Scientist: This site on a bacterial SWIM-type domain-containing protein mixes aromatic and aliphatic side chains with an acidic loop and exposed backbone. How does an antibody Fv cover the greasy parts without leaving polar groups unpaired?

The target sequence is: MQSSLIGKVQKAKQYAQEPERVRFESFSIAFSGENGDHAVTYDHGKWNCSCHFFAGWEICCHTMAVERLLGVMVSDKQSYPELLSHAEAAVAAGA

The starting Fv is: VH: EVTLKESGPALVKPTQTLTLTCTFSGFSLDERYIHGGWIRQPPGKALEWLANIWRLGVKDYNPSLKNRLTISKDTSKNQVVLTMTNMDPVDTATYYCARLYGFIPDVWGQGTMVTVSS VL: DIQMTQSPSSLSASVGDRVTITCLASEDIGIFLAWYQQKPGKAPKLLIYAASFLESGVPSRFSGSGSGTDYTLTISSLQPEDFATYYCQQYADAPFTFGGGTKVEIK

In silico complex, binder last:
């Protein structure tokens, strides 16, 4: 029954609802930001972004957004340096 | 204890190239979120940022000086190097290297005075 | 370039006085501002980062406030060792510009 096209379409719909079956090992994407395009890459838990904020903190809004979009499909979650966590807390309190 | 030490010539002639070396002690340039930078201060004047070299190899230069500056690092020697071409008397200043945590120069060297004159 | 306008350029104060120094950014820099203390012949020393967070080992009489474009460094009770020049620096975007400095002198 896996040879029928209808069965394969039904299986694809089922699999699309089960993101835990997918684990990204590496990828490269173009991220369209408000100030231009950025290259976001992932390689076995190592994130990178072409934006300057990533240069200093090794995390940025682009890599955080991609991690959020992909959810369980990326195995290693990003962590925040203490200083950046303070900045985020201050922004949340002001907003 | 964390220390930074600048080394290089105290006197250069106009048009010459300045090379300054910063040697880091008490920590490694490979530590996460740790980067290198250079800042200068002309006598009696404000601080001016020159260049950063980020841990993962990206380099940023002050755009007013970008064609004259080169920053590099040698992690095995725990050193950051700044080269500045075509020196002019207006470039007379104390040159500081700094450790950056993220974007912030949190530890500074003692500085080295560089005089540019005939 | 983001310009940092620091005021006053100098002030005179007595031990025990409350001192306030301001920096204005030419555009929104959020909380990405640092304050430094520099004594004559010495390198700057970090006091405050992220506009309001005290660097380790800095006395609690120092405080910072502000966000957006307006920032303030306050020394609640001036001590003899606090007579120095103070600088702000923005680190939101390159070039990472400094204020012109505020010299705090004995009255």
């Amino acid at each position: 029954m896996q040879s029928s096209l209808i069965g394969k379409v039904q299986k694809a719909k089922q699999y699309a609802q089960e993101p835990e079956r997918v684990r990204f090992e590496s990828f490269s994407i173009a991220f369209s930001g408000e100030n231009g395009d950025h290259a976001v890459t992932y390689d076995h838990g190592k994130w990178n972004c072409s934006c300057h904020f990533f240069a200093g903190w090794e995390i940025c809004c682009h890599t955080m957004a991609v991690e959020r979009l992909l959810g369980v499909m990326v195995s290693d979650k990003q962590s925040y340096p203490e200083l950046l966590s303070h900045a985020e807390a201050a922004v949340a309190a002001g907003a | 204890e964390v220390t930074l030490k600048e080394s290089g010539p105290a006197l250069v002639k106009p048009t010459q190239t300045l090379t300054l070396t910063c040697t880091f002690s008490g920590f490694s340039l490979d530590e996460r979120y740790i980067h290198g930078g250079w800042i200068r201060q002309p006598p009696g004047k404000a601080l001016e940022w020159l260049a950063n070299i980020w841990r993962l190899g990206v380099k940023d230069y002050n755009p007013s000086l970008k064609n004259r500056l080169t920053i590099s690092k040698d992690t095995s020697k725990n050193q950051v190097v700044l080269t500045m071409t075509n020196m002019d008397p207006v470039d007379t200043a104390t040159y500081y290297c700094a450790r950056l945590y993220g974007f912030i120069p949190d530890v500074w060297g003692q500085g080295t005075m560089v005089t540019v004159s005939s | 370039d983001i310009q940092m306008t620091q005021s006053p350029s100098s002030l005179s104060a007595s031990v025990g006085d409350r001192v306030t120094i301001t920096c204005l950014a030419s555009e929104d820099i959020g909380i990405f501002l640092a304050w430094y203390q520099q004594k004559p012949g010495k390198a700057p020393k970090l006091l405050i980062y992220a506009a309001s967070f005290l660097e380790s080992g800095v006395p609690s009489r120092f405080s910072g406030s502000g966000s957006g474009t307006d920032y303030t460094l306050t020394i609640s009770s001036l001590q003899p060792e606090d007579f120095a020049t103070y600088y702000c620096q923005q680190y939101a975007d390159a070039p990472f510009t400094f204020g012109g400095g505020t010299k705090v002198e004995i009255k």

Colleague: The structures and binding effects are all model predictions, so experiments might show something different. HC and LC mark the binder's heavy and light chains, and residues without either label belong to the target. Numbering runs sequentially along each chain, without an antibody scheme. Each variant is compared with the parent, the best design up to that point.

Scientist: Up, down or flat: how does HC Arg32→Trp/Tyr33→Glu affect binding?

Colleague: Down, by prediction. In the parent's CDR-H1, HC Arg32 forms a salt bridge with Glu58, and HC Tyr33 rests against Trp57 and Pro81. The variant cannot be placed reliably, so its contacts are unknown. Removing a positive charge and adding a negative one near Glu58 may be unfavorable. The parent stays.

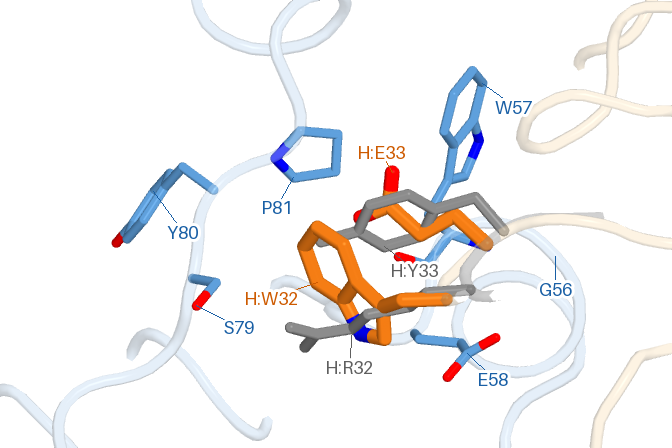
HC Arg32→Trp/Tyr33→Glu near Trp57, Glu58 and Pro81, with old side chains gray, new ones orange and target residues blue. Here and below, any dashes link polar atoms that lie close in one sampled model; the text follows the consensus of the predictions, so the two can differ.

Scientist: Is LC Tyr49→Ser likely to harm binding?

Colleague: No, it is predicted to be neutral. This framework tyrosine leans on Leu83, whereas serine makes no lasting contact. A new hydrogen bond from LC Tyr91 to Glu88 may compensate. The substitution is not kept.

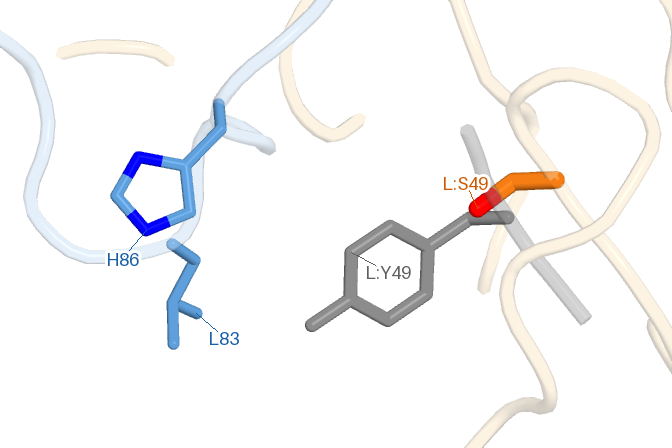
LC Tyr49→Ser beside the target's Leu83 and His86.

Scientist: Does HC Trp54→Tyr enhance binding?

Colleague: Yes, predicted binding improves, and this becomes the parent. Either ring in CDR-H2 covers Ala55 and Gly56, so the gains lie elsewhere. HC Arg32 adds a hydrogen bond to the Glu58 backbone, the HC Tyr33 backbone bonds to Glu58, and HC Val58 meets Ala55. The smaller ring perhaps lets the neighboring loops settle closer.

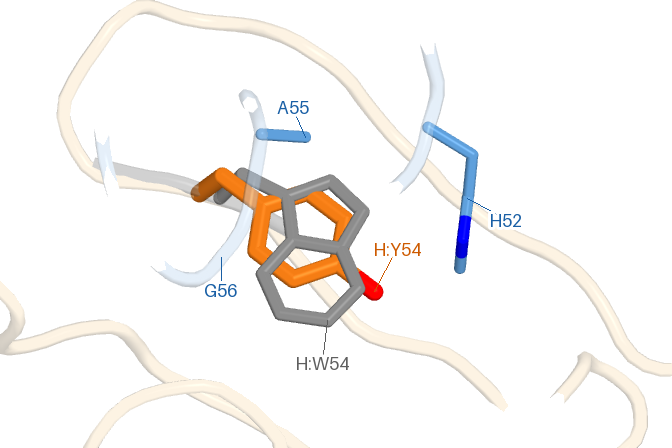
HC Trp54→Tyr with the target's His52, Ala55 and Gly56.

Scientist: Does HC Arg32→Tyr/Asp60→Arg hold the target more tightly?

Colleague: Seemingly not; its modelled grip loosens, so the parent stands. HC Tyr32 only grazes Glu58, giving up arginine's salt bridge and its hydrogen bonds to Ser79 and the Glu58 backbone. HC Arg60 loses aspartate's hydrogen bond to His52, and the HC Tyr33 backbone releases Glu58. Both substitutions remove polar pairings, so either could be responsible.

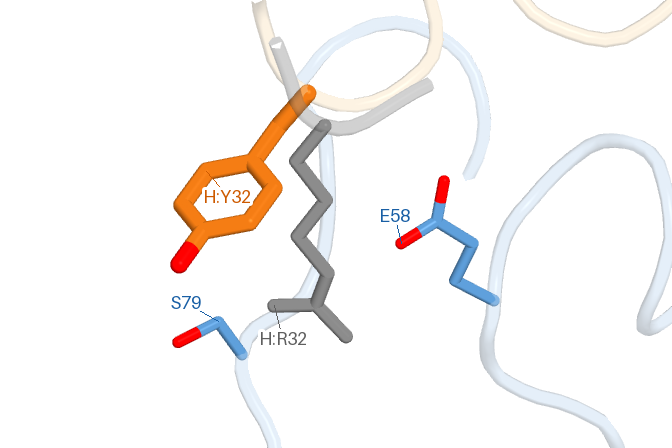
HC Arg32→Tyr beside the target's Glu58 and Ser79.

Scientist: Is HC Tyr33→Val/Gly102→Ala worth synthesizing for tighter binding?

Colleague: Likely so; it is predicted to bind better and becomes the parent. Valine keeps tyrosine's contacts with Trp57, Glu58 and Pro81, including the backbone hydrogen bond, so a ring seems unnecessary there. In CDR-H3, HC Ala102 sits against Trp57, which glycine only brushed, and LC Phe32 reaches that ring too. HC Arg32 loses its salt bridge but gains a hydrogen bond to the Ser79 backbone. Better coverage of Trp57 may help, though neither substitution can be credited alone.

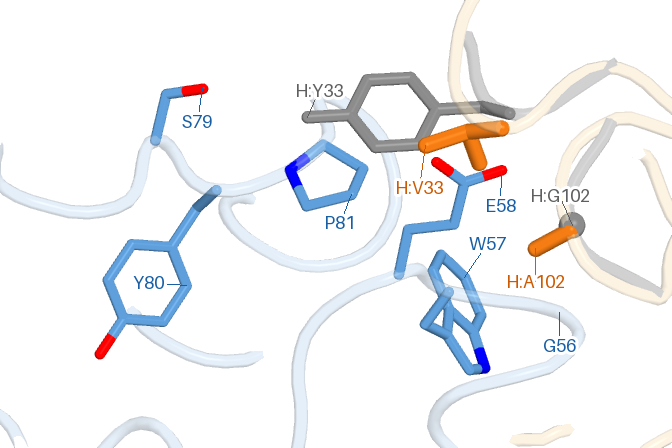
HC Tyr33→Val/Gly102→Ala around the target's Trp57, Glu58 and Pro81.

Scientist: Is HC His35→Thr/LC Tyr91→Phe a weaker or stronger partner?

Colleague: Weaker, the prediction suggests, and it is set aside. HC His35 lies against Gly56 and hydrogen-bonds to its backbone, while the shorter threonine has no stable contact. LC Phe91 engages Trp57 more than tyrosine did, but LC Phe32 leaves it. New contacts from HC Arg55 to Glu58 and HC Ala102 to Gly56 apparently fall short. The lost hydrogen bond is a plausible cause, though it is not isolated.

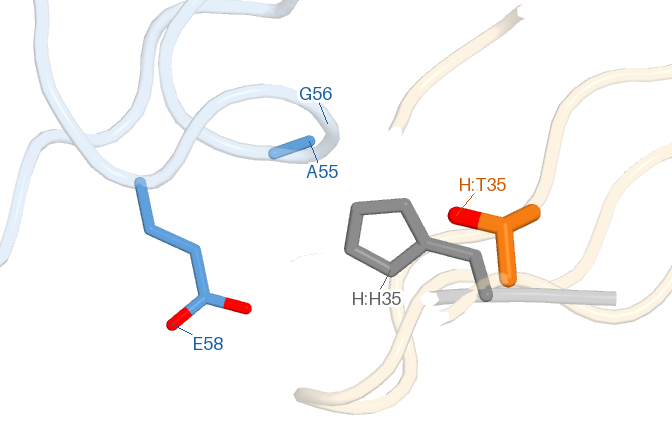
HC His35→Thr near the target's Ala55, Gly56 and Glu58.

Scientist: Does HC Val33→Glu/LC Tyr49→Met send binding up or down, or leave it flat?

Colleague: Down, as computed, so neither substitution is kept. HC Glu33 retains the backbone bond to Glu58 but loses valine's packing, and brings like charges together. LC Met49 keeps Leu83, now also met by LC Ala50 and LC Phe53, but drops tyrosine's packing and hydrogen bond with His86. Hydrogen bonds from HC Arg32 to Ser79 and HC Tyr101 to the Glu82 backbone also go, so the cost may be spread out.

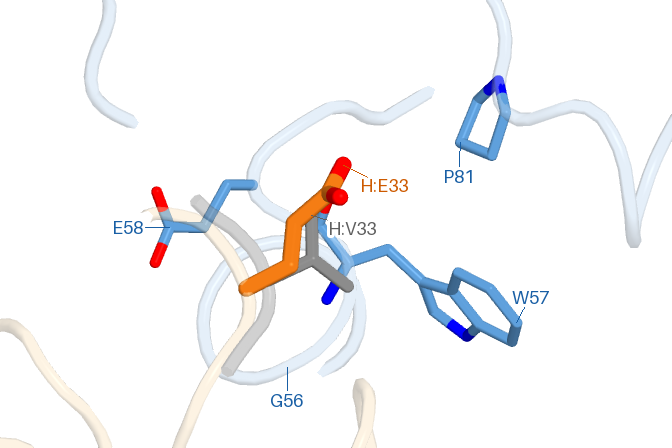
HC Val33→Glu among the target's Trp57, Glu58 and Pro81.

Scientist: Is HC Phe103→Gln likely to be harmful?

Colleague: Yes, it is expected to weaken binding, and the parent stays. This CDR-H3 phenylalanine nestles among His52, Phe53, Gly56 and Trp57. Glutamine only skims His52, Gly56 and Trp57. A flexible, polar amide is probably a poor replacement for a broad ring in such aromatic surroundings.

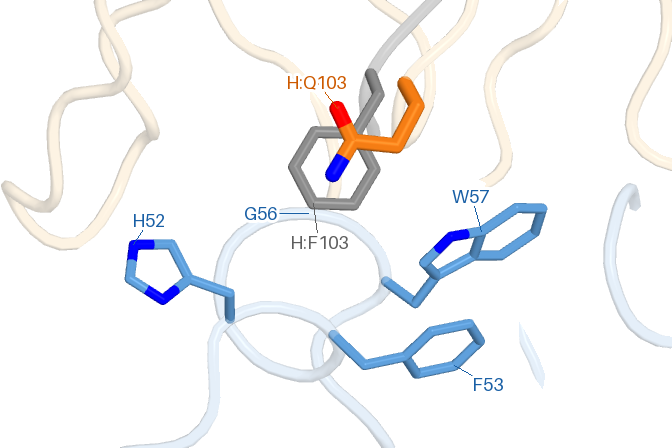
HC Phe103→Gln with the target's His52, Phe53, Gly56 and Trp57.

Scientist: Does HC Arg32→Thr/Tyr54→Val enhance binding?

Colleague: No, it greatly reduces predicted binding and is dropped. Threonine loses arginine's hydrogen bonds to Glu58 and Ser79. Valine keeps Ala55 but no longer covers Gly56, and HC Phe103 parts from the target's Phe53. Both replacements look too short, though their shares of the loss are unknown.

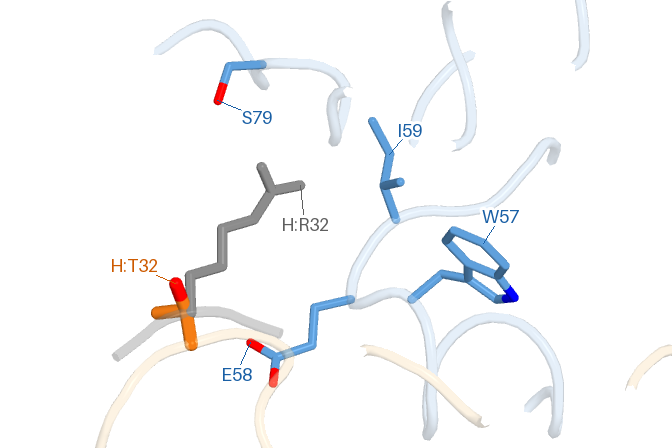
HC Arg32→Thr near the target's Glu58, Ile59 and Ser79.

Scientist: Does LC Phe53→Ile hold on more tightly?

Colleague: Seemingly not; the computed grip stays similar, and the parent is unchanged. Isoleucine in CDR-L2 contacts His86 as phenylalanine does, although LC Tyr49 stops packing there. Either hydrophobic shape appears adequate.

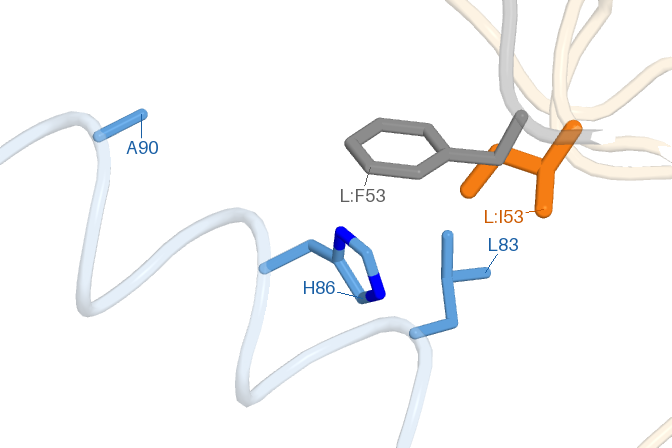
LC Phe53→Ile beside the target's Leu83, His86 and Ala90.

Scientist: Would HC His35→Leu be worth making for tighter binding?

Colleague: No, it is predicted to bind far worse, so histidine stays. Leucine loses both the packing and the backbone hydrogen bond at Gly56. HC Phe103 and LC Phe32 come away from the target's Phe53, and LC Tyr49 stops packing against His86, while HC Arg55 gains contact with Glu58. Together with the threonine variant, this suggests the position needs both histidine's reach and its hydrogen bonding.

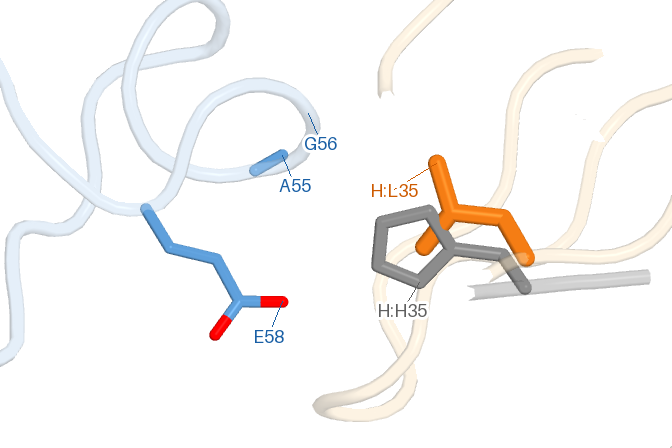
HC His35→Leu with the target's Ala55, Gly56 and Glu58.

Scientist: Does LC Phe32→Tyr make a weaker or stronger partner?

Colleague: Apparently neither, in the model, and it is not adopted. The CDR-L1 phenylalanine fits against the target's Phe53, Trp57 and Leu84, whereas tyrosine meets them only lightly. The contacts don't explain why that costs so little.

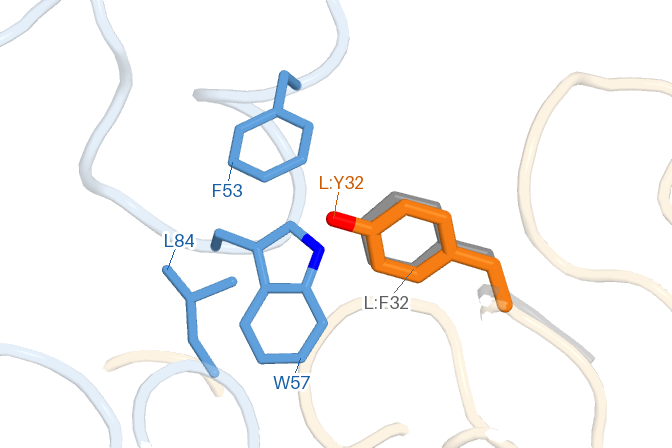
LC Phe32→Tyr among the target's Phe53, Trp57 and Leu84.

Scientist: Up, down or flat for HC Phe103→Lys/LC Phe53→Ile?

Colleague: Sharply down, by prediction, so the parent stands. Lysine hydrogen-bonds to the His52 backbone and still touches Gly56, but abandons phenylalanine's aromatic neighbors. LC Ile53 leaves His86 and scarcely reaches Leu83, and LC Tyr49 loses its His86 packing. Since the isoleucine alone was about neutral, lysine is the likely cause, perhaps because it puts a charge where a ring fits.

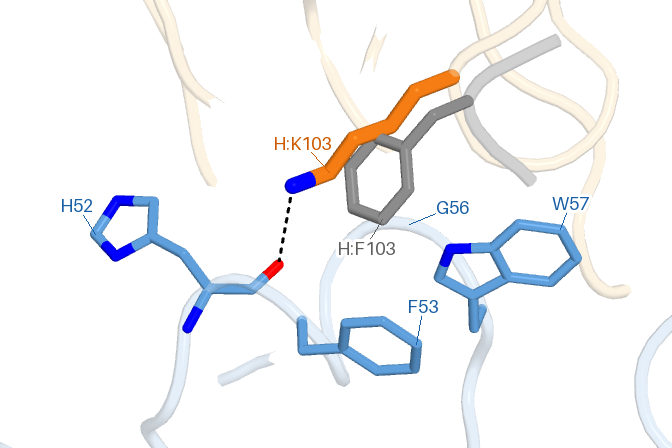
HC Phe103→Lys near the target's His52, Phe53, Gly56 and Trp57.

Scientist: Is HC Tyr54→Leu/Asp60→Leu likely to hurt binding?

Colleague: Yes, the expected loss is large, and neither is kept. Like valine earlier, HC Leu54 touches Ala55 but misses Gly56, and HC Phe103 again loses the target's Phe53. HC Leu60 cannot make aspartate's hydrogen bond and disengages from His52. A flat ring may suit HC position 54 better than a branched chain, but both tests include another substitution.

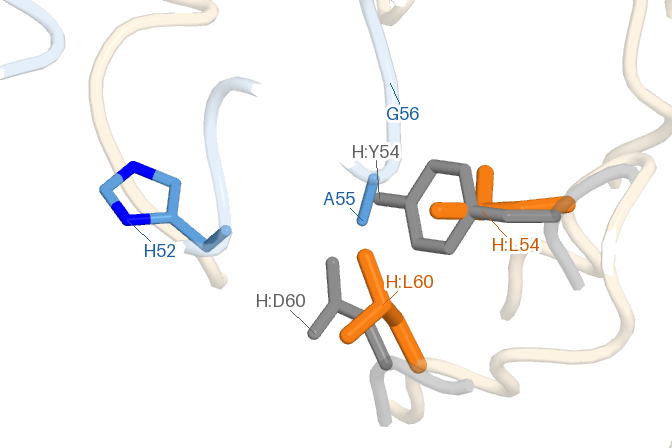
HC Tyr54→Leu/Asp60→Leu beside the target's His52, Ala55 and Gly56.

Scientist: Does HC Ala102→Gly/Ile104→Leu enhance binding?

Colleague: Yes, it enhances modelled binding and becomes the parent. The direct contacts don't explain it: glycine gives up alanine's packing against Trp57, and leucine only grazes Leu83, where isoleucine grazed both Leu83 and Trp57. However, LC Ala50 and LC Tyr91 now close against Leu83, so a subtle CDR-H3 adjustment may seat the light chain better.

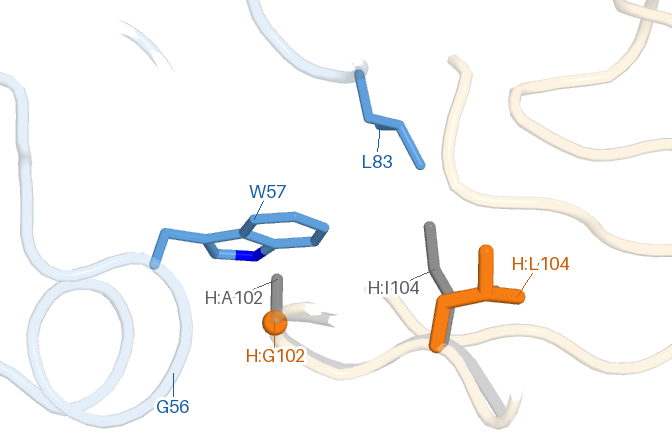
HC Ala102→Gly/Ile104→Leu with the target's Gly56, Trp57 and Leu83.

Scientist: Does HC Val33→Glu/Tyr101→Trp grip more tightly?

Colleague: Seemingly not; its predicted grip loosens, and the parent stays. HC Glu33 keeps Glu58 and Pro81 but loses Trp57. HC Trp101 preserves tyrosine's packing and touches Glu82, but no longer hydrogen-bonds to its backbone. HC Leu56 also loses Glu58, LC Phe32 loses Leu84, and LC Tyr49 loses Leu83. Every variant with HC Glu33 fares worse, possibly through repulsion by Glu58, though none tests it alone.

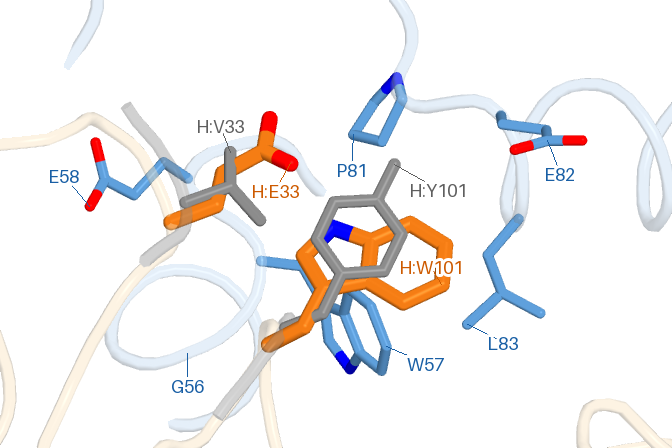
HC Val33→Glu/Tyr101→Trp around the target's Trp57, Glu58, Pro81, Glu82 and Leu83.

Scientist: Which design is best overall?

Colleague: The one carrying HC Tyr33→Val/Trp54→Tyr/Ile104→Leu, with HC Gly102 restored and the light chain unchanged. It is predicted to bind far better than the start, and its interface is modelled with confidence.

Its sequence is: VH: EVTLKESGPALVKPTQTLTLTCTFSGFSLDERVIHGGWIRQPPGKALEWLANIYRLGVKDYNPSLKNRLTISKDTSKNQVVLTMTNMDPVDTATYYCARLYGFLPDVWGQGTMVTVSS VL: DIQMTQSPSSLSASVGDRVTITCLASEDIGIFLAWYQQKPGKAPKLLIYAASFLESGVPSRFSGSGSGTDYTLTISSLQPEDFATYYCQQYADAPFTFGGGTKVEIK

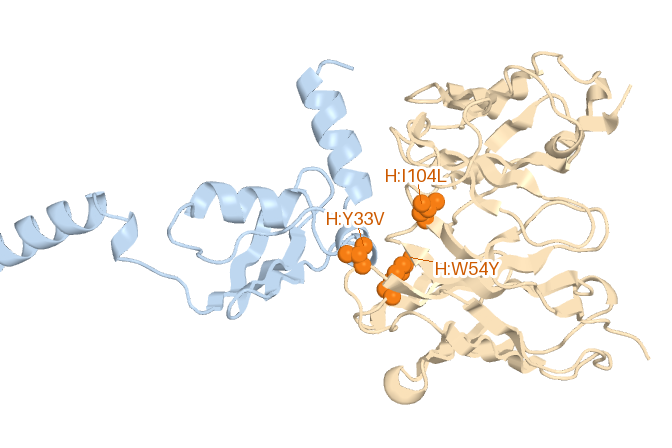
The final complex, with the target pale blue, the binder pale orange and side chains that differ from the start as orange spheres.

Scientist: So what does this target want from a binder?

Colleague: The predictions favor close coverage from His52 to Glu58. The clearest needs are an aromatic ring at HC Phe103 and a partner for the Gly56 backbone at HC His35. At HC position 54, tyrosine spans Ala55 and Gly56 and does better than tryptophan. Paired substitutions give less certain support to HC Arg32 bonding with Glu58 and Ser79, HC Asp60 bonding with His52, a compact nonpolar HC Val33, and HC Gly102 alongside HC Leu104.

The light chain covers the helix around Leu83 and appears more tolerant, at least at LC positions 32, 49 and 53. The predictions disfavor polar or charged replacements for HC Phe103 and loss of HC His35. More tentatively, they argue against glutamate at HC position 33 and branched aliphatic side chains at HC position 54.